Engineer: The target is a GrpB family protein: MYLFPPNSQWQVDFEIEKNALELNFLGEIEIFHVGSTAVKGLWAKDCIDLLGVVKELSKVQILSLNFGNLGYIYKGEYGIQGRAYFTKQYRKAHLHIFQQGDENIEKHLKFVNLMRDNSDLISEFNTLKQELHTRYPKDKASYQNAKAFFYNRINNL

The starting minibinder is: MIPESELRDIFTPEDYEELLNLFEDFNFLGKDSDTDIARDRDGRDRRVTLVRDPDGNIVAAVRPI

Predicted complex (target, then binder):
């Protein structure tokens, strides 16, 4: 089972992770709650997505040296050009850091803002996710592929 | 090129899960392609290039280093 009903603990977990990251980053960073766990009422996998925005991406590796003490593992770009990516296993969390002006920042924020403003979109995505989870209970890859249409639609609004 | 769902026969469960995270990021961000390195079941590093096919699905090329 990889899909969970809306959980108010997700916001609390985000604030805990945000505060820990801000205390341990050796420079300026602005941190936002993104992904499905950032949208009240939306079904999601149980993983906190955090968006970090910095002035100089080239300095992130040095300025984040203390993130390992929090359990975060630096992954580099990991397939997404212009990203400094970190993962944490216990409480599962993904941190996506981009430089100010990167278009991926707007994609992350647009998703959350549009979903929060549109209860019909929340209901539509919840229905889609639950139908796909029923169809692919053990095939997470097919589930993720079938969601691509919805993300593409949001990105083009 | 192979569908992303067939990668679990090539990679360890841990590396496959990380590739799934990458596929979700690709879907979310609308990325065309990129290359990363993952370890196959025999312990060898492989270059994995992710692309979108004409129907918008993510498929992979898996090559030795």
């Amino acid at each position: 089972m990889y899909l969970f009903p809306p959980n108010s603990q997700w916001q609390v977990d985000f604030e805990i992770e945000k505060n820990a990251l801000e205390l341990n980053f050796l420079g300026e960073i602005e941190i936002f709650h993104v992904g499905s766990t950032a949208v009240k009422g939306l079904w999601a996998k149980d993983c906190i997505d955090l968006l970090g925005v910095v002035k100089e991406l080239s300095k992130v590796q040095i300025l984040s040296l203390n993130f390992g003490n929090l359990g975060y593992i630096y992954k580099g770009e990991y397939g997404i050009q212009g990203r400094a990516y970190f993962t944490k296993q216990y409480r599962k969390a993904h941190l996506h850091i981009f430089q100010q002006g990167d278009e991926n920042i707007e994609k992350h924020l647009k998703f959350v803002n549009l979903m929060r403003d549109n209860s019909d979109l929340i209901s539509e995505f919840n229905t889609l996710k639950q139908e796909l989870h029923t169809r692919y209970p053990k095939d997470k890859a097919s589930y993720q592929n079938a969601k691509a249409f919805f993300y593409n639609r949001i990105n083009n609004l | 090129m192979i569908p992303e769902s067939e990668l679990r026969d090539i990679f360890t469960p841990e590396d496959y899960e990380e590739l799934l995270n990458l596929f979700e990021d690709f879907n979310f961000l609308g990325k065309d392609s990129d290359t990363d390195i993952a370890r196959d079941r025999d312990g060898r590093d492989r270059r994995v290039t992710l692309v979108r096919d004409p129907d918008g699905n993510i498929v992979a090329a898996v090559r030795p280093i």

Analyst: Every structure and effect here is predicted, with no binding measurements involved.

Engineer: True or false: the binder's L20H variant would outperform the starting design.

Analyst: False, it is predicted to underperform. L20, on helix 2, rests against target K140 and A141. Histidine probably suits that nonpolar contact less well, but the variant cannot be placed reliably enough to tell.

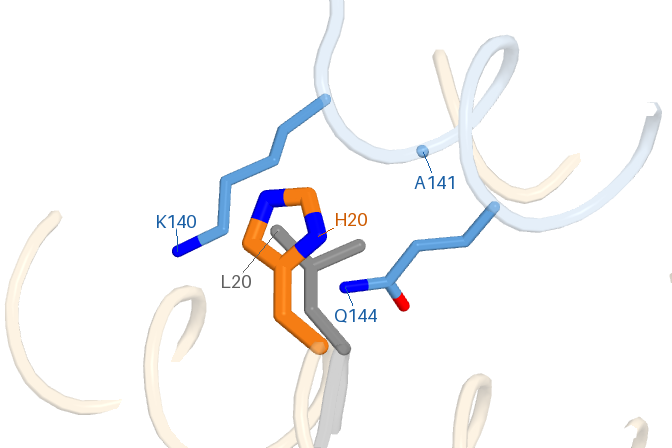
L20H near target K140, A141 and Q144, with the old side chain gray, the new one orange and target residues blue. Each close-up shows one of several predicted models, with close polar atoms joined by dashes; the description keeps to bonds found in a majority of the models.

Engineer: Does Y16E with N27M leave binding intact?

Analyst: No, the pair impairs predicted binding. On helix 2, Y16 grazes target A141, while N27 hydrogen-bonds to the target's Q144 backbone and touches A148. Methionine cannot donate that bond, but the new pose is uncertain and either edit could be responsible.

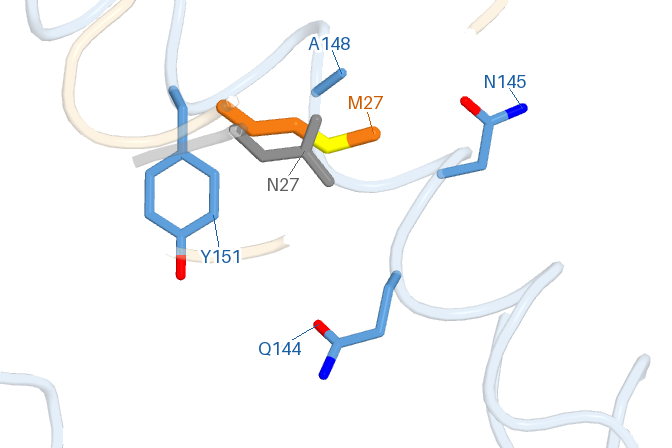
N27M beside target Q144, N145, A148 and Y151.

Engineer: Would F23Q likely compromise the binder's hold?

Analyst: Unlikely; the modelled hold tightens, making this the running best. Phenylalanine on helix 2 only brushes target Q144. Glutamine lies against target A141 and hydrogen-bonds to its backbone, and to Q144 and N145. Satisfying this polar patch apparently outweighs losses elsewhere, including binder E24's salt bridge to target K45.

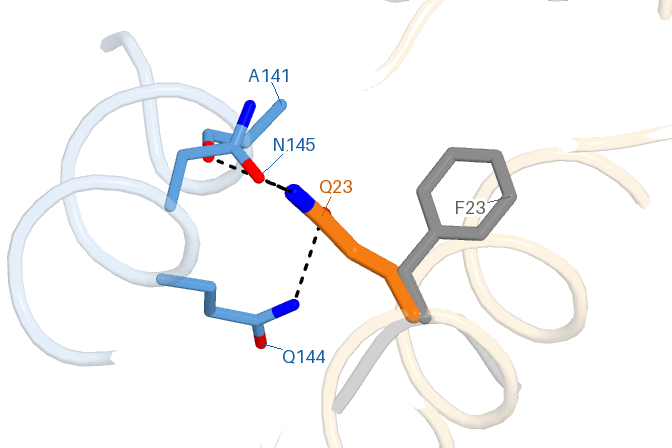
F23Q with target A141, Q144 and N145.

Engineer: Before I put D36V on the order sheet, does it hurt binding?

Analyst: No, it is predicted to help greatly, and it carries forward. Both side chains sit on strand 1 against target Y78, but valine plausibly suits the aromatic ring better than a carboxylate does. Binder N21 also gains a hydrogen bond to target K45.

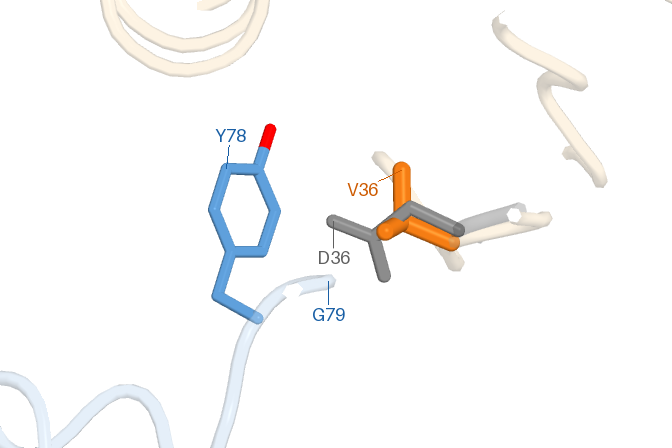
D36V beside target Y78 and G79.

Engineer: What's I58Q likely to do to binding?

Analyst: Diminish it, by prediction. On strand 3, I58's backbone hydrogen-bonds to target N145, which glutamine scarcely reaches. Binder N57 takes up a backbone bond there but loses its packing, so the strand may sit less snugly. I58 stays.

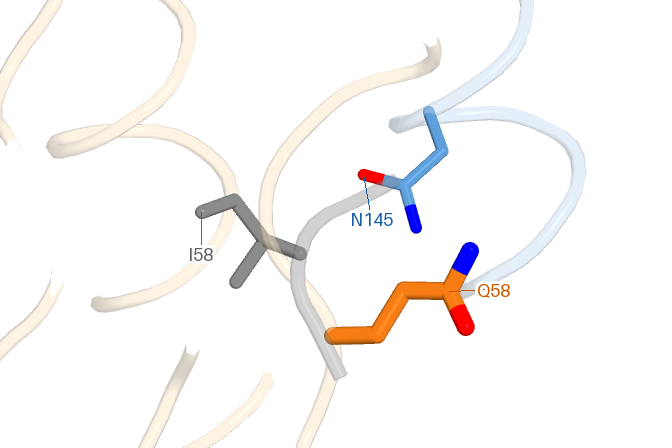
I58Q next to target N145.

Engineer: True or false: E18D would outperform the running best.

Analyst: False, the two are predicted to tie, so E18 stays. Either acid on helix 2 forms a salt bridge with target K75 and touches Y78, suggesting some freedom in length.

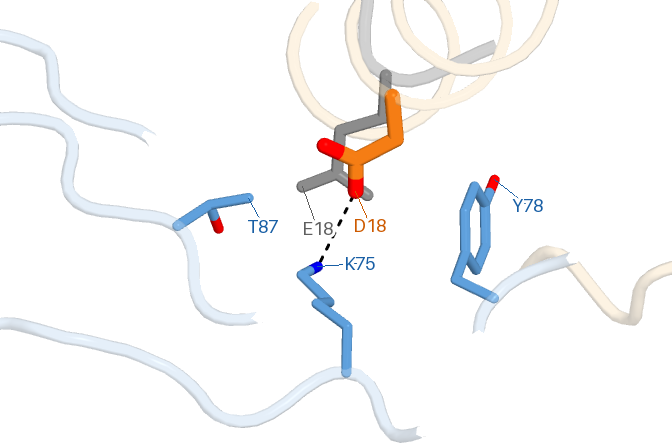
E18D with target K75, Y78 and T87.

Engineer: Does L20F leave binding intact?

Analyst: No, it severely impairs predicted binding. Leucine fits against target K140 and A141 while its backbone hydrogen-bonds to Q144. Phenylalanine yields no dependable pose. Taken with histidine's result, that suggests rings fit poorly here.

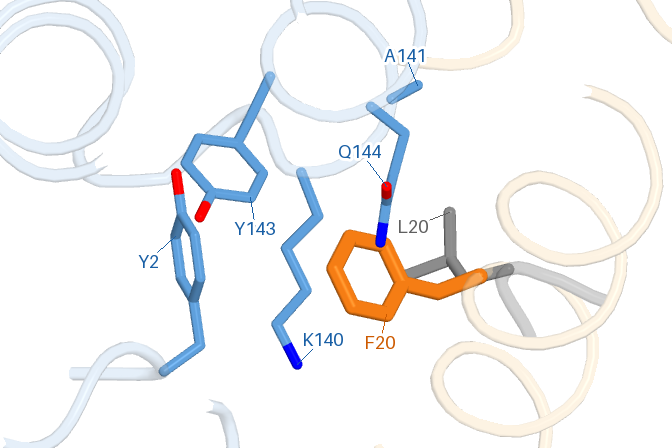
L20F among target Y2, K140, A141, Y143 and Q144.

Engineer: Would L29H likely compromise the hold?

Analyst: Unlikely; the expected hold stays about the same. At this end of helix 2, leucine contacts target I80, N104 and K107. Histidine keeps much of that and hydrogen-bonds to N104, while binder Q23 loses bonds to target A141 and N145. The changes may cancel, and L29 stays.

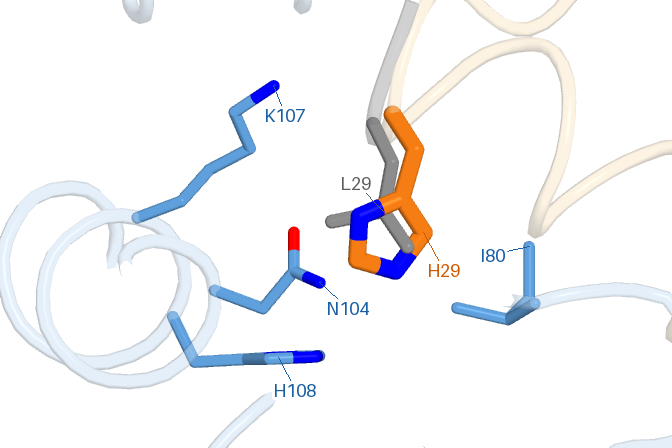
L29H with target I80, N104, K107 and H108.

Engineer: Before I order E4V with D34G, does the pair hurt binding?

Analyst: No, computed binding improves greatly, giving a new running best. E4, on helix 1, sits near the target's negatively charged D139. Valine removes that likely repulsion and nestles against target A141. Position 34, on strand 1, only skims target G79 either way. The contacts offer a clearer explanation for E4V, but this round cannot separate the edits.

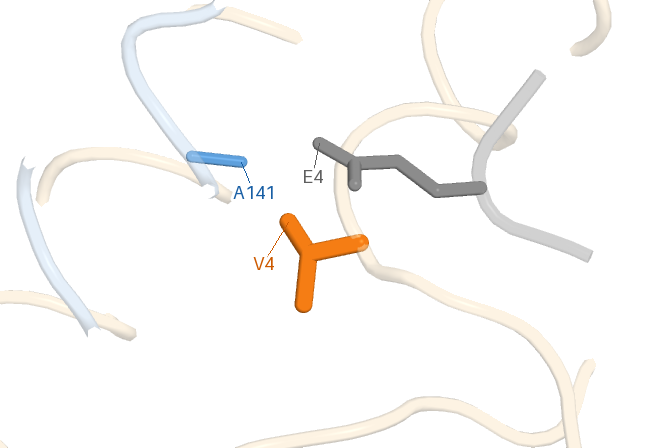
E4V near target A141, with the old binder laid onto the new pose.

Engineer: What are F11L and Q23S together likely to do?

Analyst: Diminish predicted binding, so neither is kept. Binder loop position 11 has no lasting target contact with either residue. Serine at 23 seems too short for glutamine's hydrogen bonds to target A141, Q144 and N145. Their loss could explain the decline, though F11L may contribute.

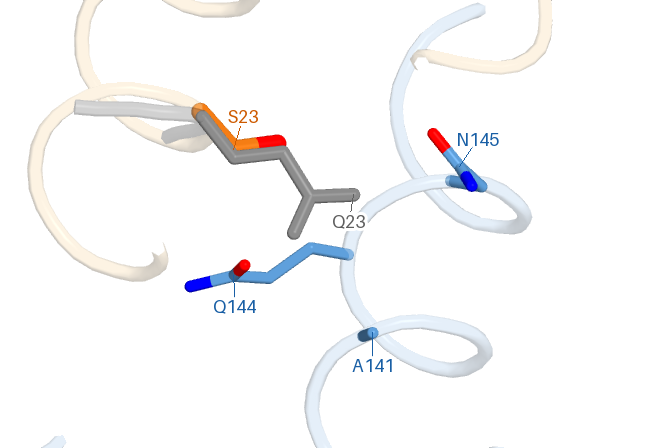
Q23S beside target A141, Q144 and N145.

Engineer: True or false: E17W with N21Q would outperform the running best.

Analyst: False, the prediction is a tie, and neither carries forward. On helix 2, tryptophan trades E17's salt bridges with target K92 and K140 for packing against K92, which may compensate. Glutamine preserves N21's hydrogen bond to target K45 and its contact with H94.

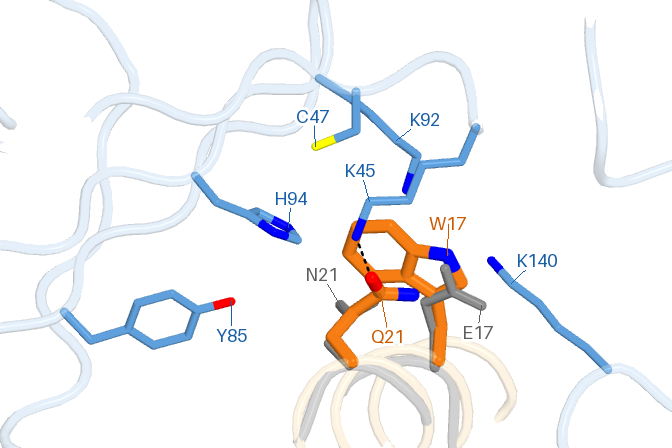
N21Q and E17W with target K45, C47, Y85, K92, H94 and K140.

Engineer: Does L29R with T35Y leave binding intact?

Analyst: Yes, predicted binding is essentially untouched, so the running best stands. Arginine hydrogen-bonds to target H96, N104 and H108, but approaches the positive R83 and loses the backbone bond to K107, perhaps offsetting the gain. Position 35, on strand 1, hardly meets target G79 before or after.

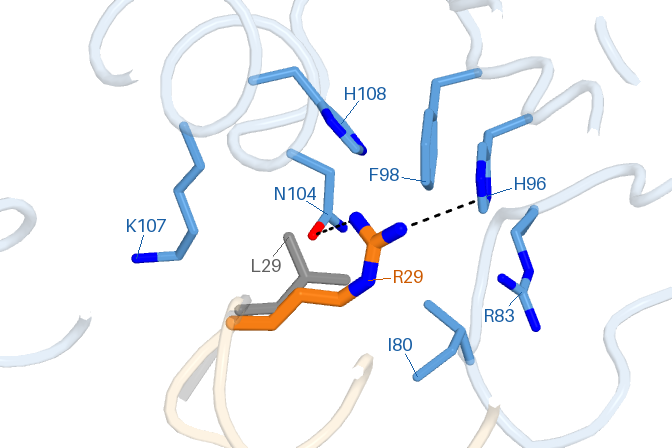
L29R among target I80, R83, H96, F98, N104, K107 and H108.

Engineer: Would N21D likely compromise the hold?

Analyst: Unlikely; the modelled hold is about the same. Aspartate turns the hydrogen bond with target K45 into a salt bridge and still touches H94. The cost of stripping water from a charge may absorb any benefit. N21 stays.

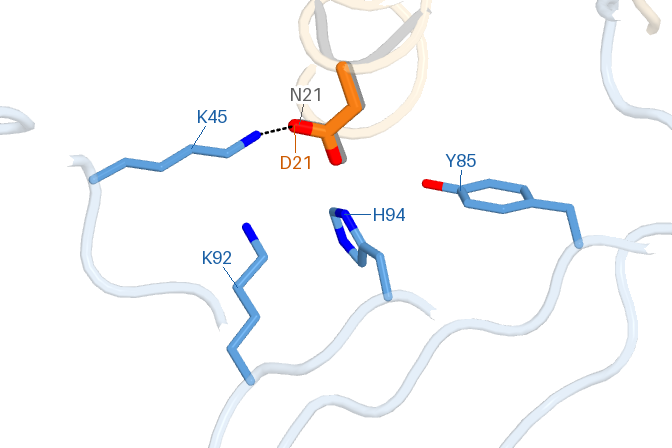
N21D with target K45, Y85, K92 and H94.

Engineer: Before E17R with L20F goes on the order sheet, does it hurt binding?

Analyst: Yes, predicted binding suffers badly. Arginine loses the salt bridges to target K92 and K140. Phenylalanine touches target K140 and Q144 but gives up the A141 contact and the backbone bond, while binder Q23 loses its bonds to target Q144 and N145. L20F is very damaging alone in an earlier round, so it may suffice here; E17R's share is unclear.

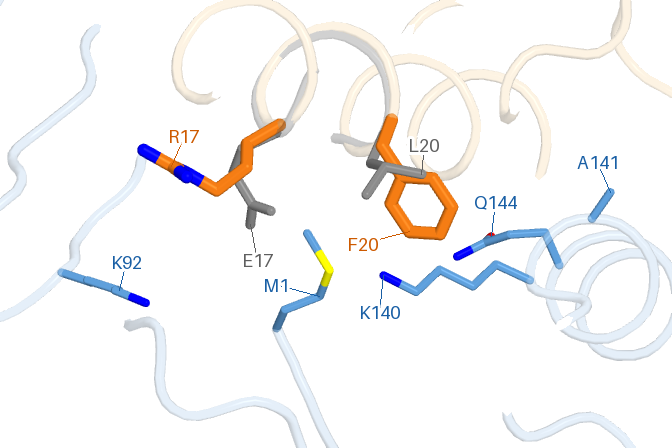
L20F and E17R with target M1, K92, K140, A141 and Q144.

Engineer: What's N27I with L29Y likely to do?

Analyst: Likely nothing to computed binding, so neither is adopted. Isoleucine exchanges N27's hydrogen bonds to target Q144 and N145 for added packing against Q144 and Y151. Tyrosine reaches target F98 and hydrogen-bonds to H96 and H108, while binder F28 loses its backbone bond to target N155. Gains and losses appear to balance.

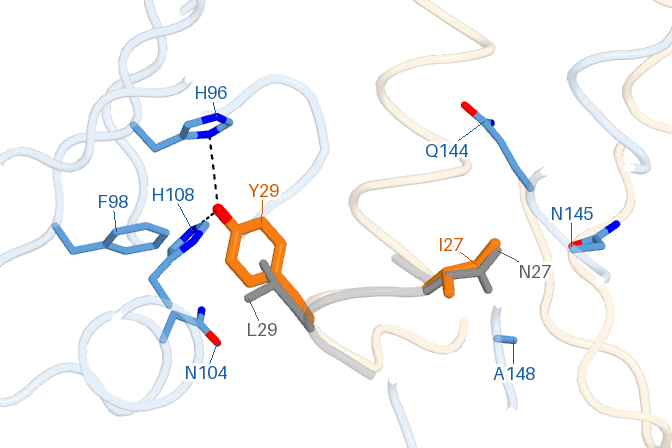
L29Y and N27I with target H96, F98, N104, H108, Q144, N145 and A148.

Engineer: True or false: L22V would outperform the running best.

Analyst: False, they are expected to tie, and L22 stays. Leucine on helix 2 spans target Y78, G79 and I80, whereas valine reaches only Y78. Binder F26 picks up contact with target G79, possibly making up the difference.

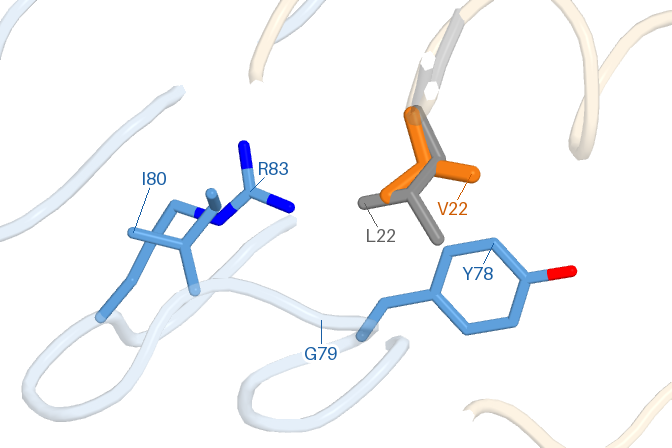
L22V beside target Y78, G79, I80 and R83.

Engineer: Which design is best overall?

Analyst: The one carrying E4V, F23Q, D34G and D36V. It is predicted to bind far better than the start, with a confidently modelled interface: MIPVSELRDIFTPEDYEELLNLQEDFNFLGKDSGTVIARDRDGRDRRVTLVRDPDGNIVAAVRPI

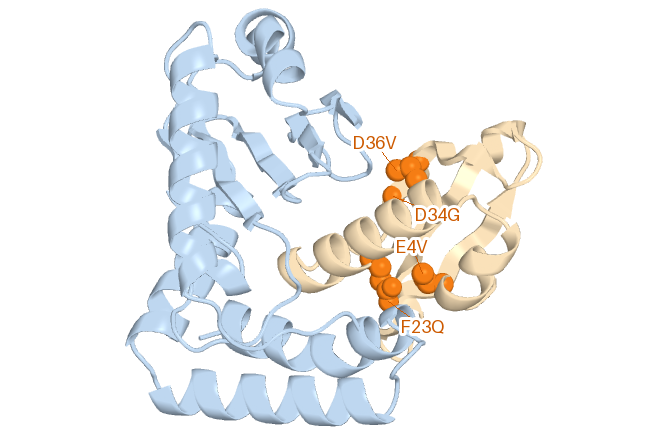
The whole final complex, target pale blue and binder pale orange, with side chains that differ from the start as orange spheres.

Engineer: What does this target want from a binder?

Analyst: The predictions favor an interface carried by helix 2, with leucine at 20 against target K140 and A141, and glutamine at 23 bonding to target A141, Q144 and N145. Beyond that helix, they favor valine at 36 on target Y78, isoleucine over glutamine at 58, and valine at 4 together with glycine at 34.

In the model, binder acids E18, E24 and D25 pair with target K75, K147 and R83 respectively, and binder F28 lies among target K107, H108, F111 and Y151, though no edit tests 24, 25 or 28. Binder positions 17, 18, 21, 22, 27, 29 and 35 tolerate certain substitutions, some seen only in pairs, and extra hydrogen bonds at 29 bring no clear gain.

The predictions argue against histidine or phenylalanine at binder position 20, phenylalanine at 23 and aspartate at 36. Less certainly, they also disfavor a short side chain at 23 and an acid facing target D139.